# Mutational analysis of a minibinder against a DUF1036 domain

The starting design was an 84-residue minibinder modelled against a DUF1036 domain-containing protein from Actinomycetes. All structures and binding outcomes described here came from computational prediction, and none was measured experimentally.

Target sequence: MGLYFQNSTSGTVWVAYAYSNSDCSSEGDPWSKKGWFQVAPSTEVKVRSGPVNGAKYFFFAENQDRSRSWSGEFTTQLPDRAFDWCWTTGSSDSRLLGMRKIIAPVTSIDHTINLT

Starting binder sequence: GSQQDDPNDPNNDANAADQDGAAVTEEARQRRRERRQRIRQNPAARRMIRALRRGRRRGLRRIARELGLEELDDDEIELQLLSA

Backbone model:
Amino acid sequence: MGLYFQNSTSGTVWVAYAYSNSDCSSEGDPWSKKGWFQVAPSTEVKVRSGPVNGAKYFFFAENQDRSRSWSGEFTTQLPDRAFDWCWTTGSSDSRLLGMRKIIAPVTSIDHTINLT
Amino acid sequence: GSQQDDPNDPNNDANAADQDGAAVTEEARQRRRERRQRIRQNPAARRMIRALRRGRRRGLRRIARELGLEELDDDEIELQLLSA
Repeated sequence: MGLYFQNSTSGTVWVAYAYSNSDCSSEGDPWSKKGWFQVAPSTEVKVRSGPVNGAKYFFFAENQDRSRSWSGEFTTQLPDRAFDWCWTTGSSDSRLLGMRKIIAPVTSIDHTINLT
Repeated sequence: GSQQDDPNDPNNDANAADQDGAAVTEEARQRRRERRQRIRQNPAARRMIRALRRGRRRGLRRIARELGLEELDDDEIELQLLSA
């Protein structure tokens, strides 16, 4: 059970993802962001354990030289090092990068994002 | 074996969920940049951002309509505004 990223490209991809976390805000559905997960070509990585049925997540990914990215509309600060932060947390070494919304199917206890 | 026109076949790669794994285009990056600029330049959006930081959500759906974000859930609108 879990959320997985599979890398179907020819180069290494780095992934950050966001998940709902009640510790991060008193105001409803608070969010955390966590990275980086290294995904070698033609492999997959579990970034989160447990059933994912119908859950919403966000992610950002980029290849090694940052020539390709997998991004979306939900901008947040992401640093060039490992992190596990609340969504609104940032640092002077962060980039402003857009995360992409994903919703795991309600019928599945796991979900894989296939990076192409 | 199953053929490509069976919608429940695991070999069917035309499902909409497969779009989640496609790399971003420059056009999509430009649209994101333009939206962030609209939020930053909108005085009502700036007031809403300050209210959200104080835990107030009154008027959130009205600002979403003004900014073209009405398809998003309330928590998604908050994420857009707080990160603009």

The binder met a site composed largely of strands. Its residues 20–24, running from helix 1 into a loop, lay along target S69, W70, R100, I102 and T116. Helix 2 reached target S71, G72 and E73. Helix 5 and its flanking loops set acidic side chains against target K56 and K101, and a leucine against an aromatic patch.

In each round, a script mutated the best design so far, termed the reference, and the variant was compared with it.

## Round 1: D20N, A23P and R35P

Binder D20 hydrogen-bonded through its backbone to target R100 and touched I102. Binder A23 rested on target W70, and R35, in helix 2, formed a salt bridge with target E73. Together, the mutations reduced predicted binding, and the variant could not be placed reliably. Proline removes a backbone hydrogen-bond donor and may have distorted the loop or helix, although no mutation was isolated.

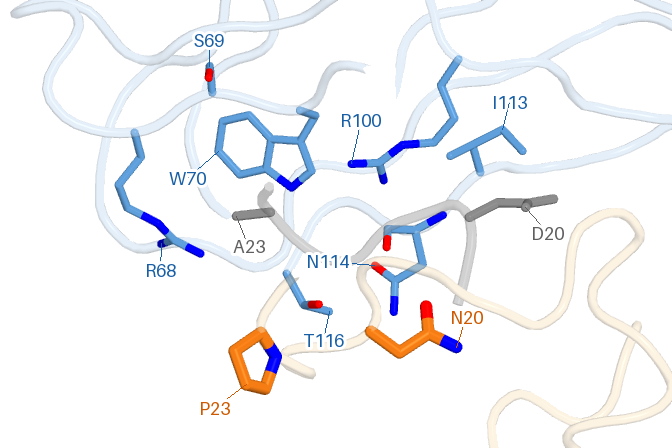
D20N and A23P laid onto the reference pose near target S69, W70 and R100, with old side chains gray, new ones orange and target residues blue. Each close-up shows one of several predicted models, with close polar atoms joined by dashes; only those that persist from model to model count as bonds in the text.

## Round 2: A23Y

This mutation enlarged the loop alanine that lay against target W70. Predicted binding was reduced, with no dependable pose. A loop running so close to the target strand probably had little room for an aromatic ring.

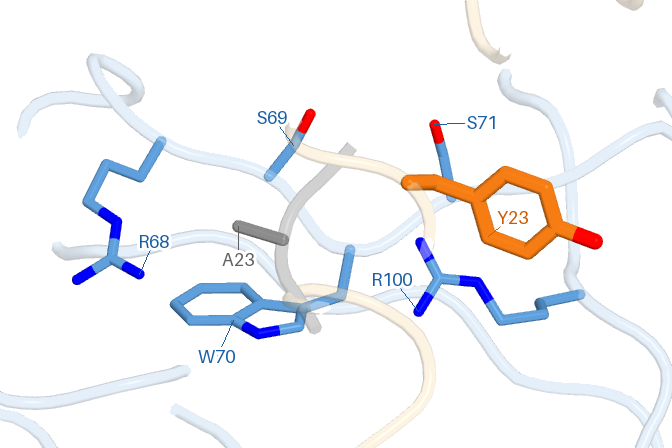
A23Y laid onto the reference pose beside target S69, W70 and R100.

## Round 3: R36K and R57W

Binder R36, in helix 2, only grazed target T75 and L96, while the loop residue R57 had no persistent target contact. The pair reduced predicted binding and left the placement uncertain. Such sparse original contacts did not explain the loss.

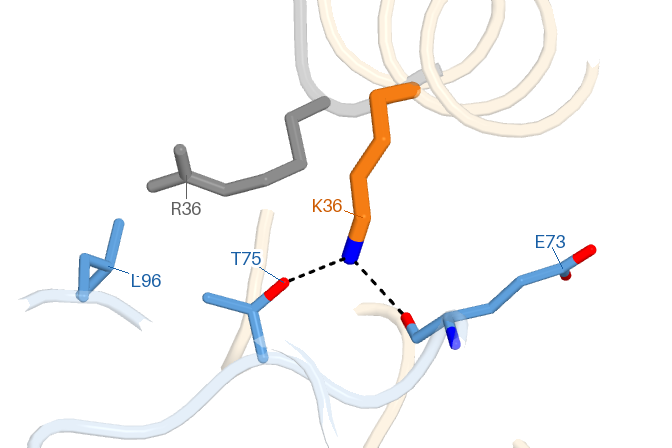
R36K with target E73, T75 and L96.

## Round 4: R35K and E76K

Binder R35 paired with target E73. E76, in helix 5, formed salt bridges with target K56 and K101 and lay against F74. Predicted binding was greatly reduced, and no credible pose emerged. R35K preserved charge, so repulsion between the new K76 and the target lysines was the likelier cause, though this was not tested separately.

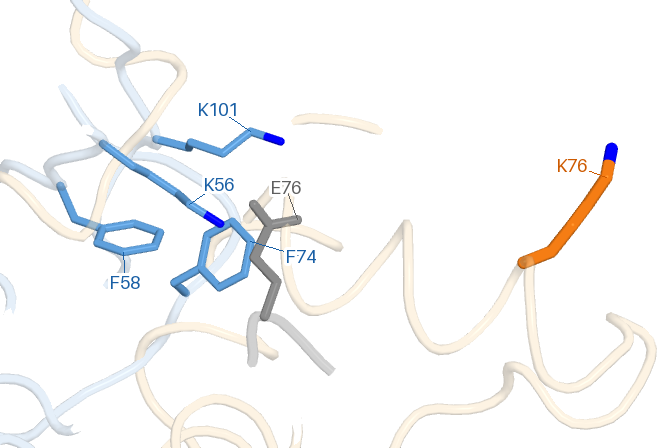
E76K laid onto the reference pose among target K56, F58, F74 and K101.

## Round 5: A23F, R32A and S83E

Binder A23 touched target W70. R32, in helix 2, hydrogen-bonded to target S71 and the G72 backbone, while S83, near the binder's C terminus, bonded to the backbone of target T75. A large reduction in predicted binding followed, without a trustworthy pose. The ring at position 23 may have crowded the loop as suspected for tyrosine, but either other mutation could have contributed.

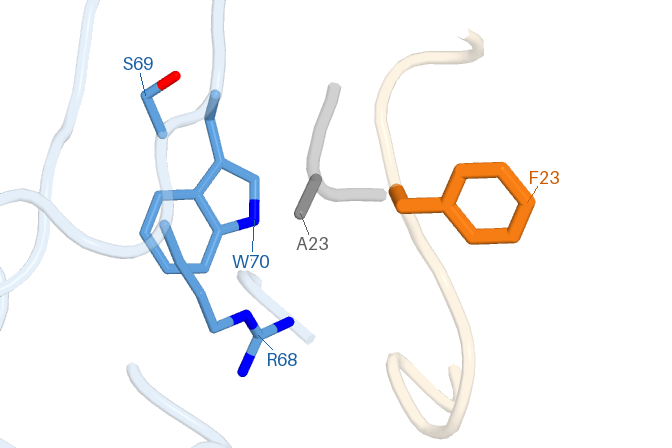
A23F laid onto the reference pose beside target R68, S69 and W70.

## Round 6: A22Q and D75S

The backbone of binder A22 hydrogen-bonded to target R100, and D75, in helix 5, paired with target K56. The variant showed reduced predicted binding and an unresolved placement. Serine could not maintain the salt bridge, a plausible cost that was inseparable from the effect of lengthening residue 22.

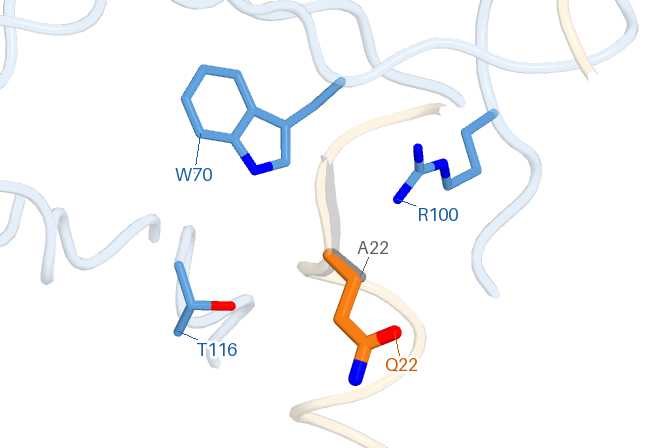
A22Q with target W70, R100 and T116.

## Round 7: R36E, R57K and L79M

Binder R36 brushed target T75 and L96, and R57 made no lasting contact. L79, in helix 5, nestled among target W31, F58, F74 and W87. Predicted binding was essentially unchanged, and the reference was retained.

M79 kept the same aromatic neighbours, suggesting that the patch accepted another flexible hydrophobic side chain. E36 hydrogen-bonded to target T75 and binder L82 met target G28, but binder R32 lost its hydrogen bonds, so gains and losses may have cancelled.

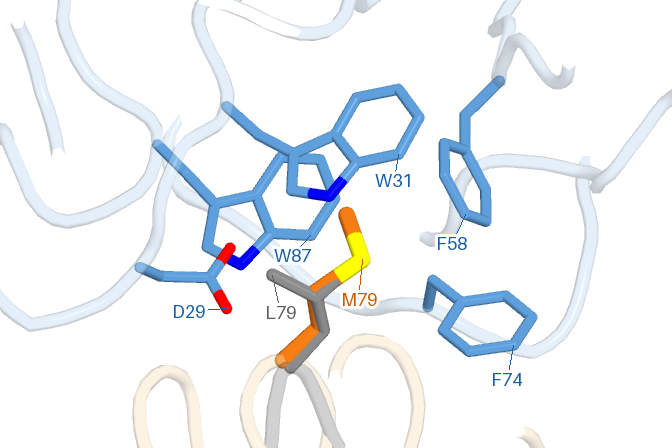
L79M among target W31, F58, F74 and W87.

## Round 8: Q4P and A23D

Binder Q4, near the N terminus, had no regular target partner, whereas A23 lay against target W70. These mutations left predicted binding about the same and were not kept.

The pose shifted, with D23 bonding to target S69 and S71 and forming a salt bridge with R100. Binder D18 and Q19 reached target N114, but D20 lost target R100 and I102, and G21 lost W70. A small acid apparently suited this polar site, although one set of contacts was traded for another.

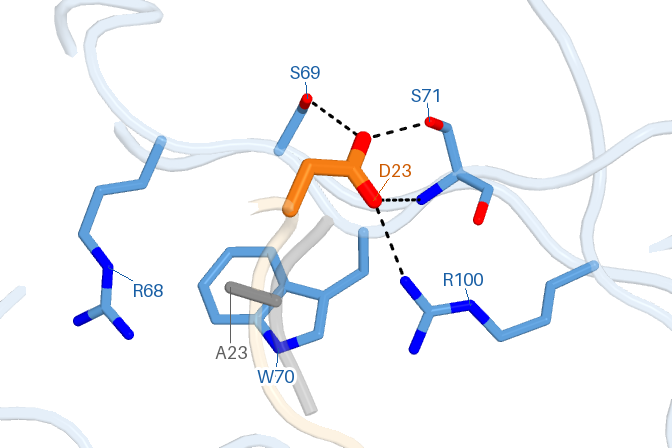
A23D with target S69, W70, S71 and R100.

## Round 9: A22D

The loop residue A22 had engaged target R100 through its backbone alone. With aspartate there, predicted binding improved, and the variant became the reference.

In a shifted pose, D22 formed a salt bridge with target R100 and paired its backbone with S69. Binder A17 and D18 gained hydrogen bonds along the target's T112–N114 segment, while binder contacts with target W70 and I102 were lost. The gain belonged to this mutation, and probably reflected both charge complementarity and the loop's new alignment.

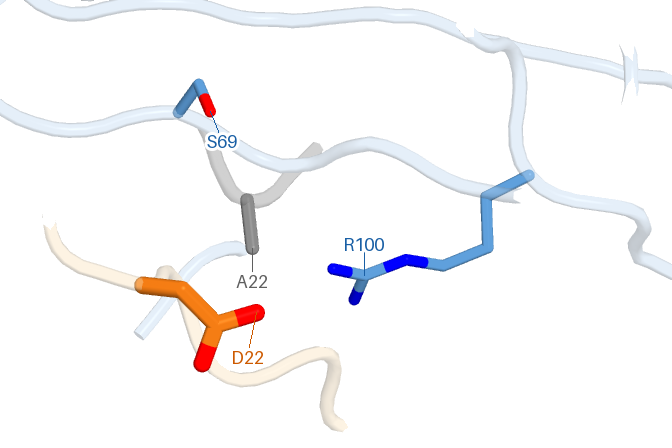
A22D beside target S69 and R100, with the old binder laid onto the new pose.

## Round 10: A23F and E76M

In the new reference, binder A23 only skimmed target S67 and R68, while E76 still bridged target K56 and K101. Predicted binding was sharply reduced, and the binder had no well-defined position. Methionine removed the charge that complemented those lysines, and an aromatic residue at 23 had already fared poorly, so either could have been responsible.

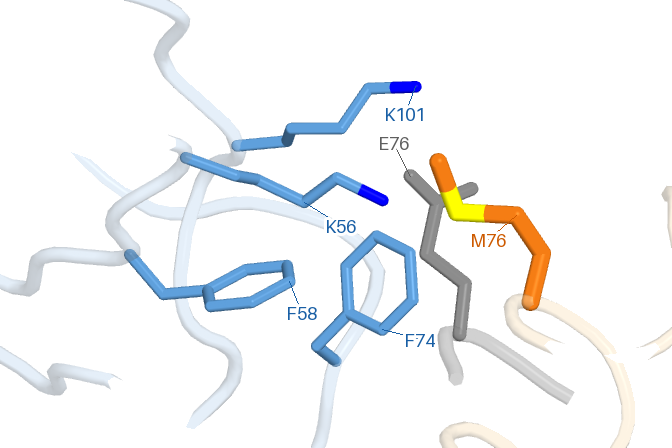
E76M laid onto the reference pose among target K56, F58, F74 and K101.

## Round 11: V24D and Q80V

Binder V24 paired its backbone with target S67 and touched R68. Q80, in helix 5, hydrogen-bonded to the backbone of target E73 and lay against F74. The combination improved predicted binding and was carried forward.

The pose moved again. D24 now formed the salt bridge with target R100, bonded to S69 and S71, and touched W70. Binder residues 20–22 recovered starting contacts as A17 and D18 lost theirs. V80 kept target F74 but gave up the hydrogen bond. Aspartate seemed well matched to the serines and arginine, but the credit could not be divided between the mutations.

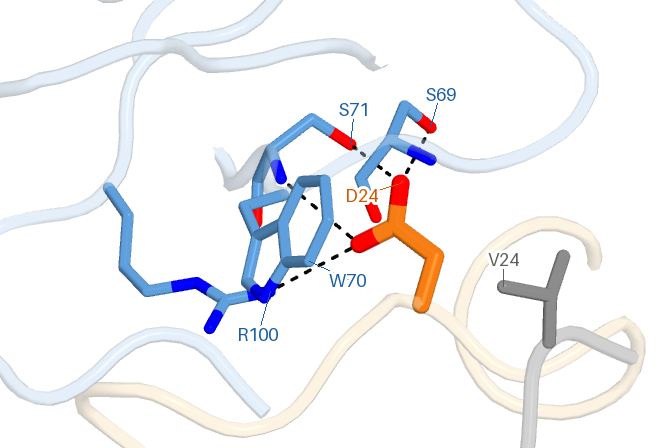
V24D with target S69, W70, S71 and R100, the old binder laid onto the new pose.

## Round 12: D22P

Binder D22 now hydrogen-bonded to target T116 and, through its backbone, to R100. Its replacement greatly reduced predicted binding, leaving no reliable pose. Proline lacks the carboxylate and restricts the backbone, which probably kept the loop from lying along the target.

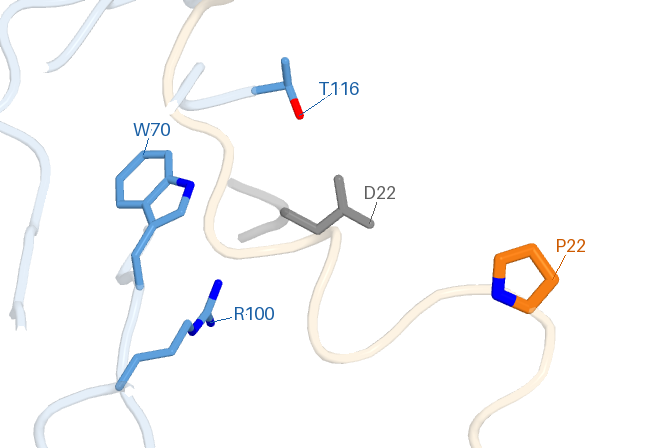
D22P laid onto the reference pose near target W70, R100 and T116.

## Round 13: D24W and S83L

Binder D24 engaged target S69, W70, S71 and R100, and S83 bonded to the backbone of target T75. The reduction in predicted binding was large, and the placement became uncertain. Tryptophan was probably too bulky for the polar site, although leucine also removed a hydrogen-bonding hydroxyl.

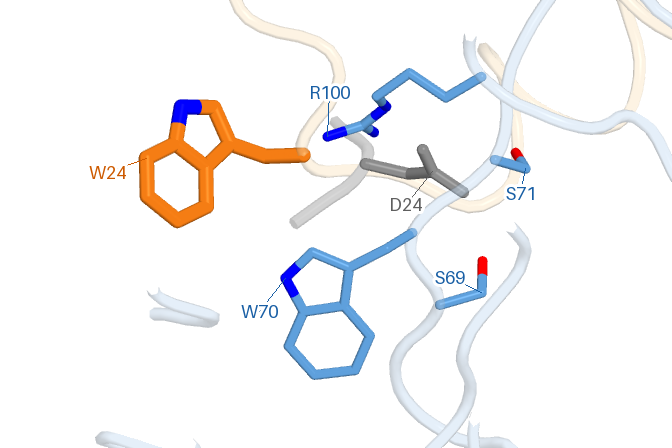
D24W laid onto the reference pose beside target S69, W70, S71 and R100.

## Round 14: D9S

Binder D9 lay in the N-terminal loop without a stable target contact. Predicted binding remained about the same, so the reference stood. Serine likewise found no partner, as expected of a position outside the interface.

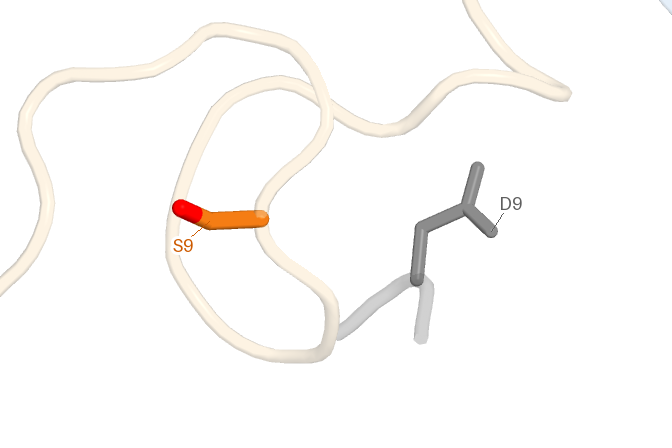
D9S, with the old binder laid onto the new pose and no target residue close enough to draw.

## Round 15: D73G

Binder D73, in the loop before helix 5, formed a salt bridge with target K56. Glycine reduced predicted binding. It made no sustained contact, suggesting that the charge pair mattered, although added loop flexibility may also have been costly.

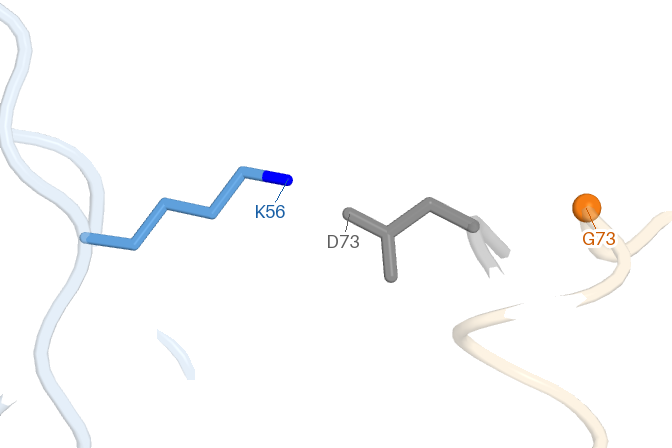
D73G beside target K56.

## Round 16: D24S and D75N

Binder D24 held its polar contacts with target S69, S71 and R100, while D75 only grazed target W31 in this reference. Predicted binding was reduced for the pair.

The loop slid so that S24 bonded to the backbones of target R66 and S67. Binder residues 17–19 gained target N114 and F59, while residues 20–22 lost contacts. N75 merely brushed target D29. Both mutations removed a negative charge, and this round could not separate their effects.

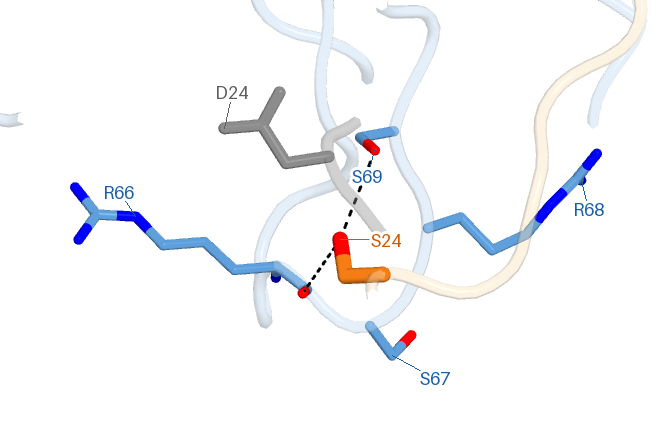
D24S with target R66, S67, R68 and S69, the old binder laid onto the new pose.

## Round 17: D24S

Here the aspartate engaging target S69, S71 and R100 was replaced alone. Predicted binding was approximately unchanged, and the reference kept D24.

S24 again paired with the backbone of target S67, and binder residues 17–19 reached target N114 and F59. This alternative alignment apparently compensated for the lost salt bridge. The comparison implicated D75N in round 16, at least alongside S24. Its slight contacts did not explain this, although attraction to target K56 may have weakened.

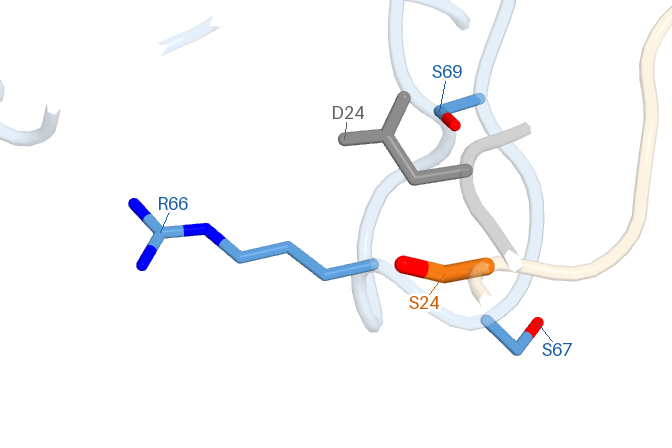
D24S with target R66, S67 and S69, the old binder laid onto the new pose.

## Round 18: R32H, R36F and V80K

In helix 2, binder R32 hydrogen-bonded to target S71 and touched G72 and E73, while R36 bonded to target T75. V80 rested against target F74. Predicted binding was greatly improved, and all three mutations were adopted.

H32 retained target G72 and E73 without the hydrogen bond, and F36 lay across target T75 and L96. K80 kept target F74 while adding a salt bridge and a backbone hydrogen bond with E73. Binder L79 lost target F74 but bonded through its backbone to W87, and L82 reached target T88. Nonpolar packing and the new charge pair were plausible contributors, though neither was isolated.

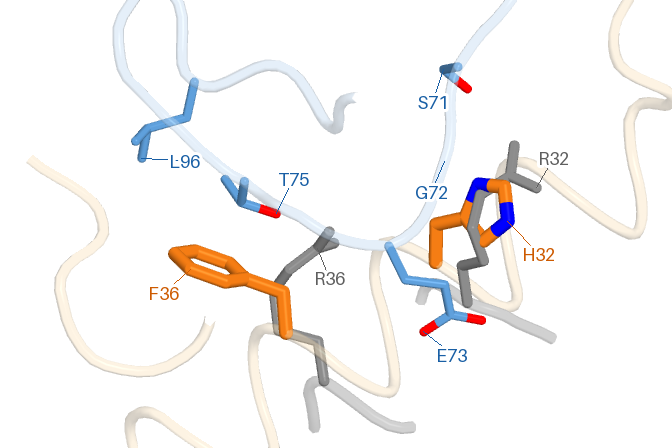
R32H and R36F with target S71, G72, E73, T75 and L96.

## The final design and the target's preferences

The round 18 variant was the best overall, with a confidently modelled interface and predicted binding greatly improved over the start. It carried A22D, V24D, R32H, R36F and Q80K, the last by way of valine.

Final binder sequence: GSQQDDPNDPNNDANAADQDGDADTEEARQRHRERFQRIRQNPAARRMIRALRRGRRRGLRRIARELGLEELDDDEIELKLLSA

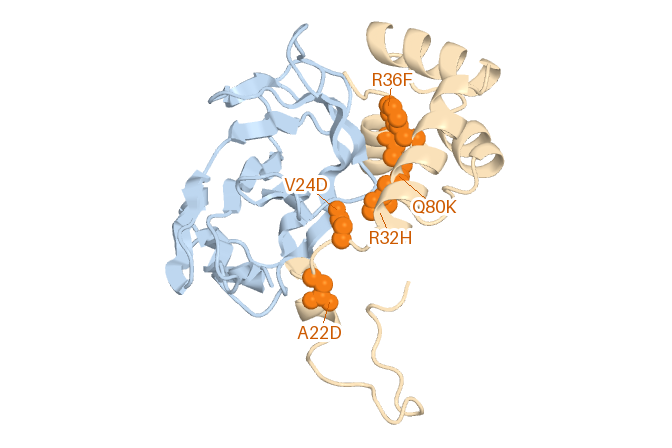
The final complex, with the target pale blue, the binder pale orange and side chains differing from the start as orange spheres.

The predictions favored small or acidic residues at binder positions 22–24, where the backbone followed target S69 and an aspartate could meet R100. This loop could adopt several alignments, and serine was tolerated at 24. They also favored acids at binder 73, 75 and 76 facing target K56, with E76 additionally reaching K101. Leucine or methionine at 79 suited the patch around target W31, F58 and W87. The best model placed binder R35 and K80 against target E73, H32 beside G72, and F36 over T75 and L96, although positions 32, 36 and 80 were supported only as a group.

The predictions disfavored proline or large aromatic side chains in the 22–24 loop, and removal or reversal of the negative charges facing the target lysines. Within those patterns, A23Y, D22P and D73G gave the most direct evidence, because each reduced predicted binding on its own.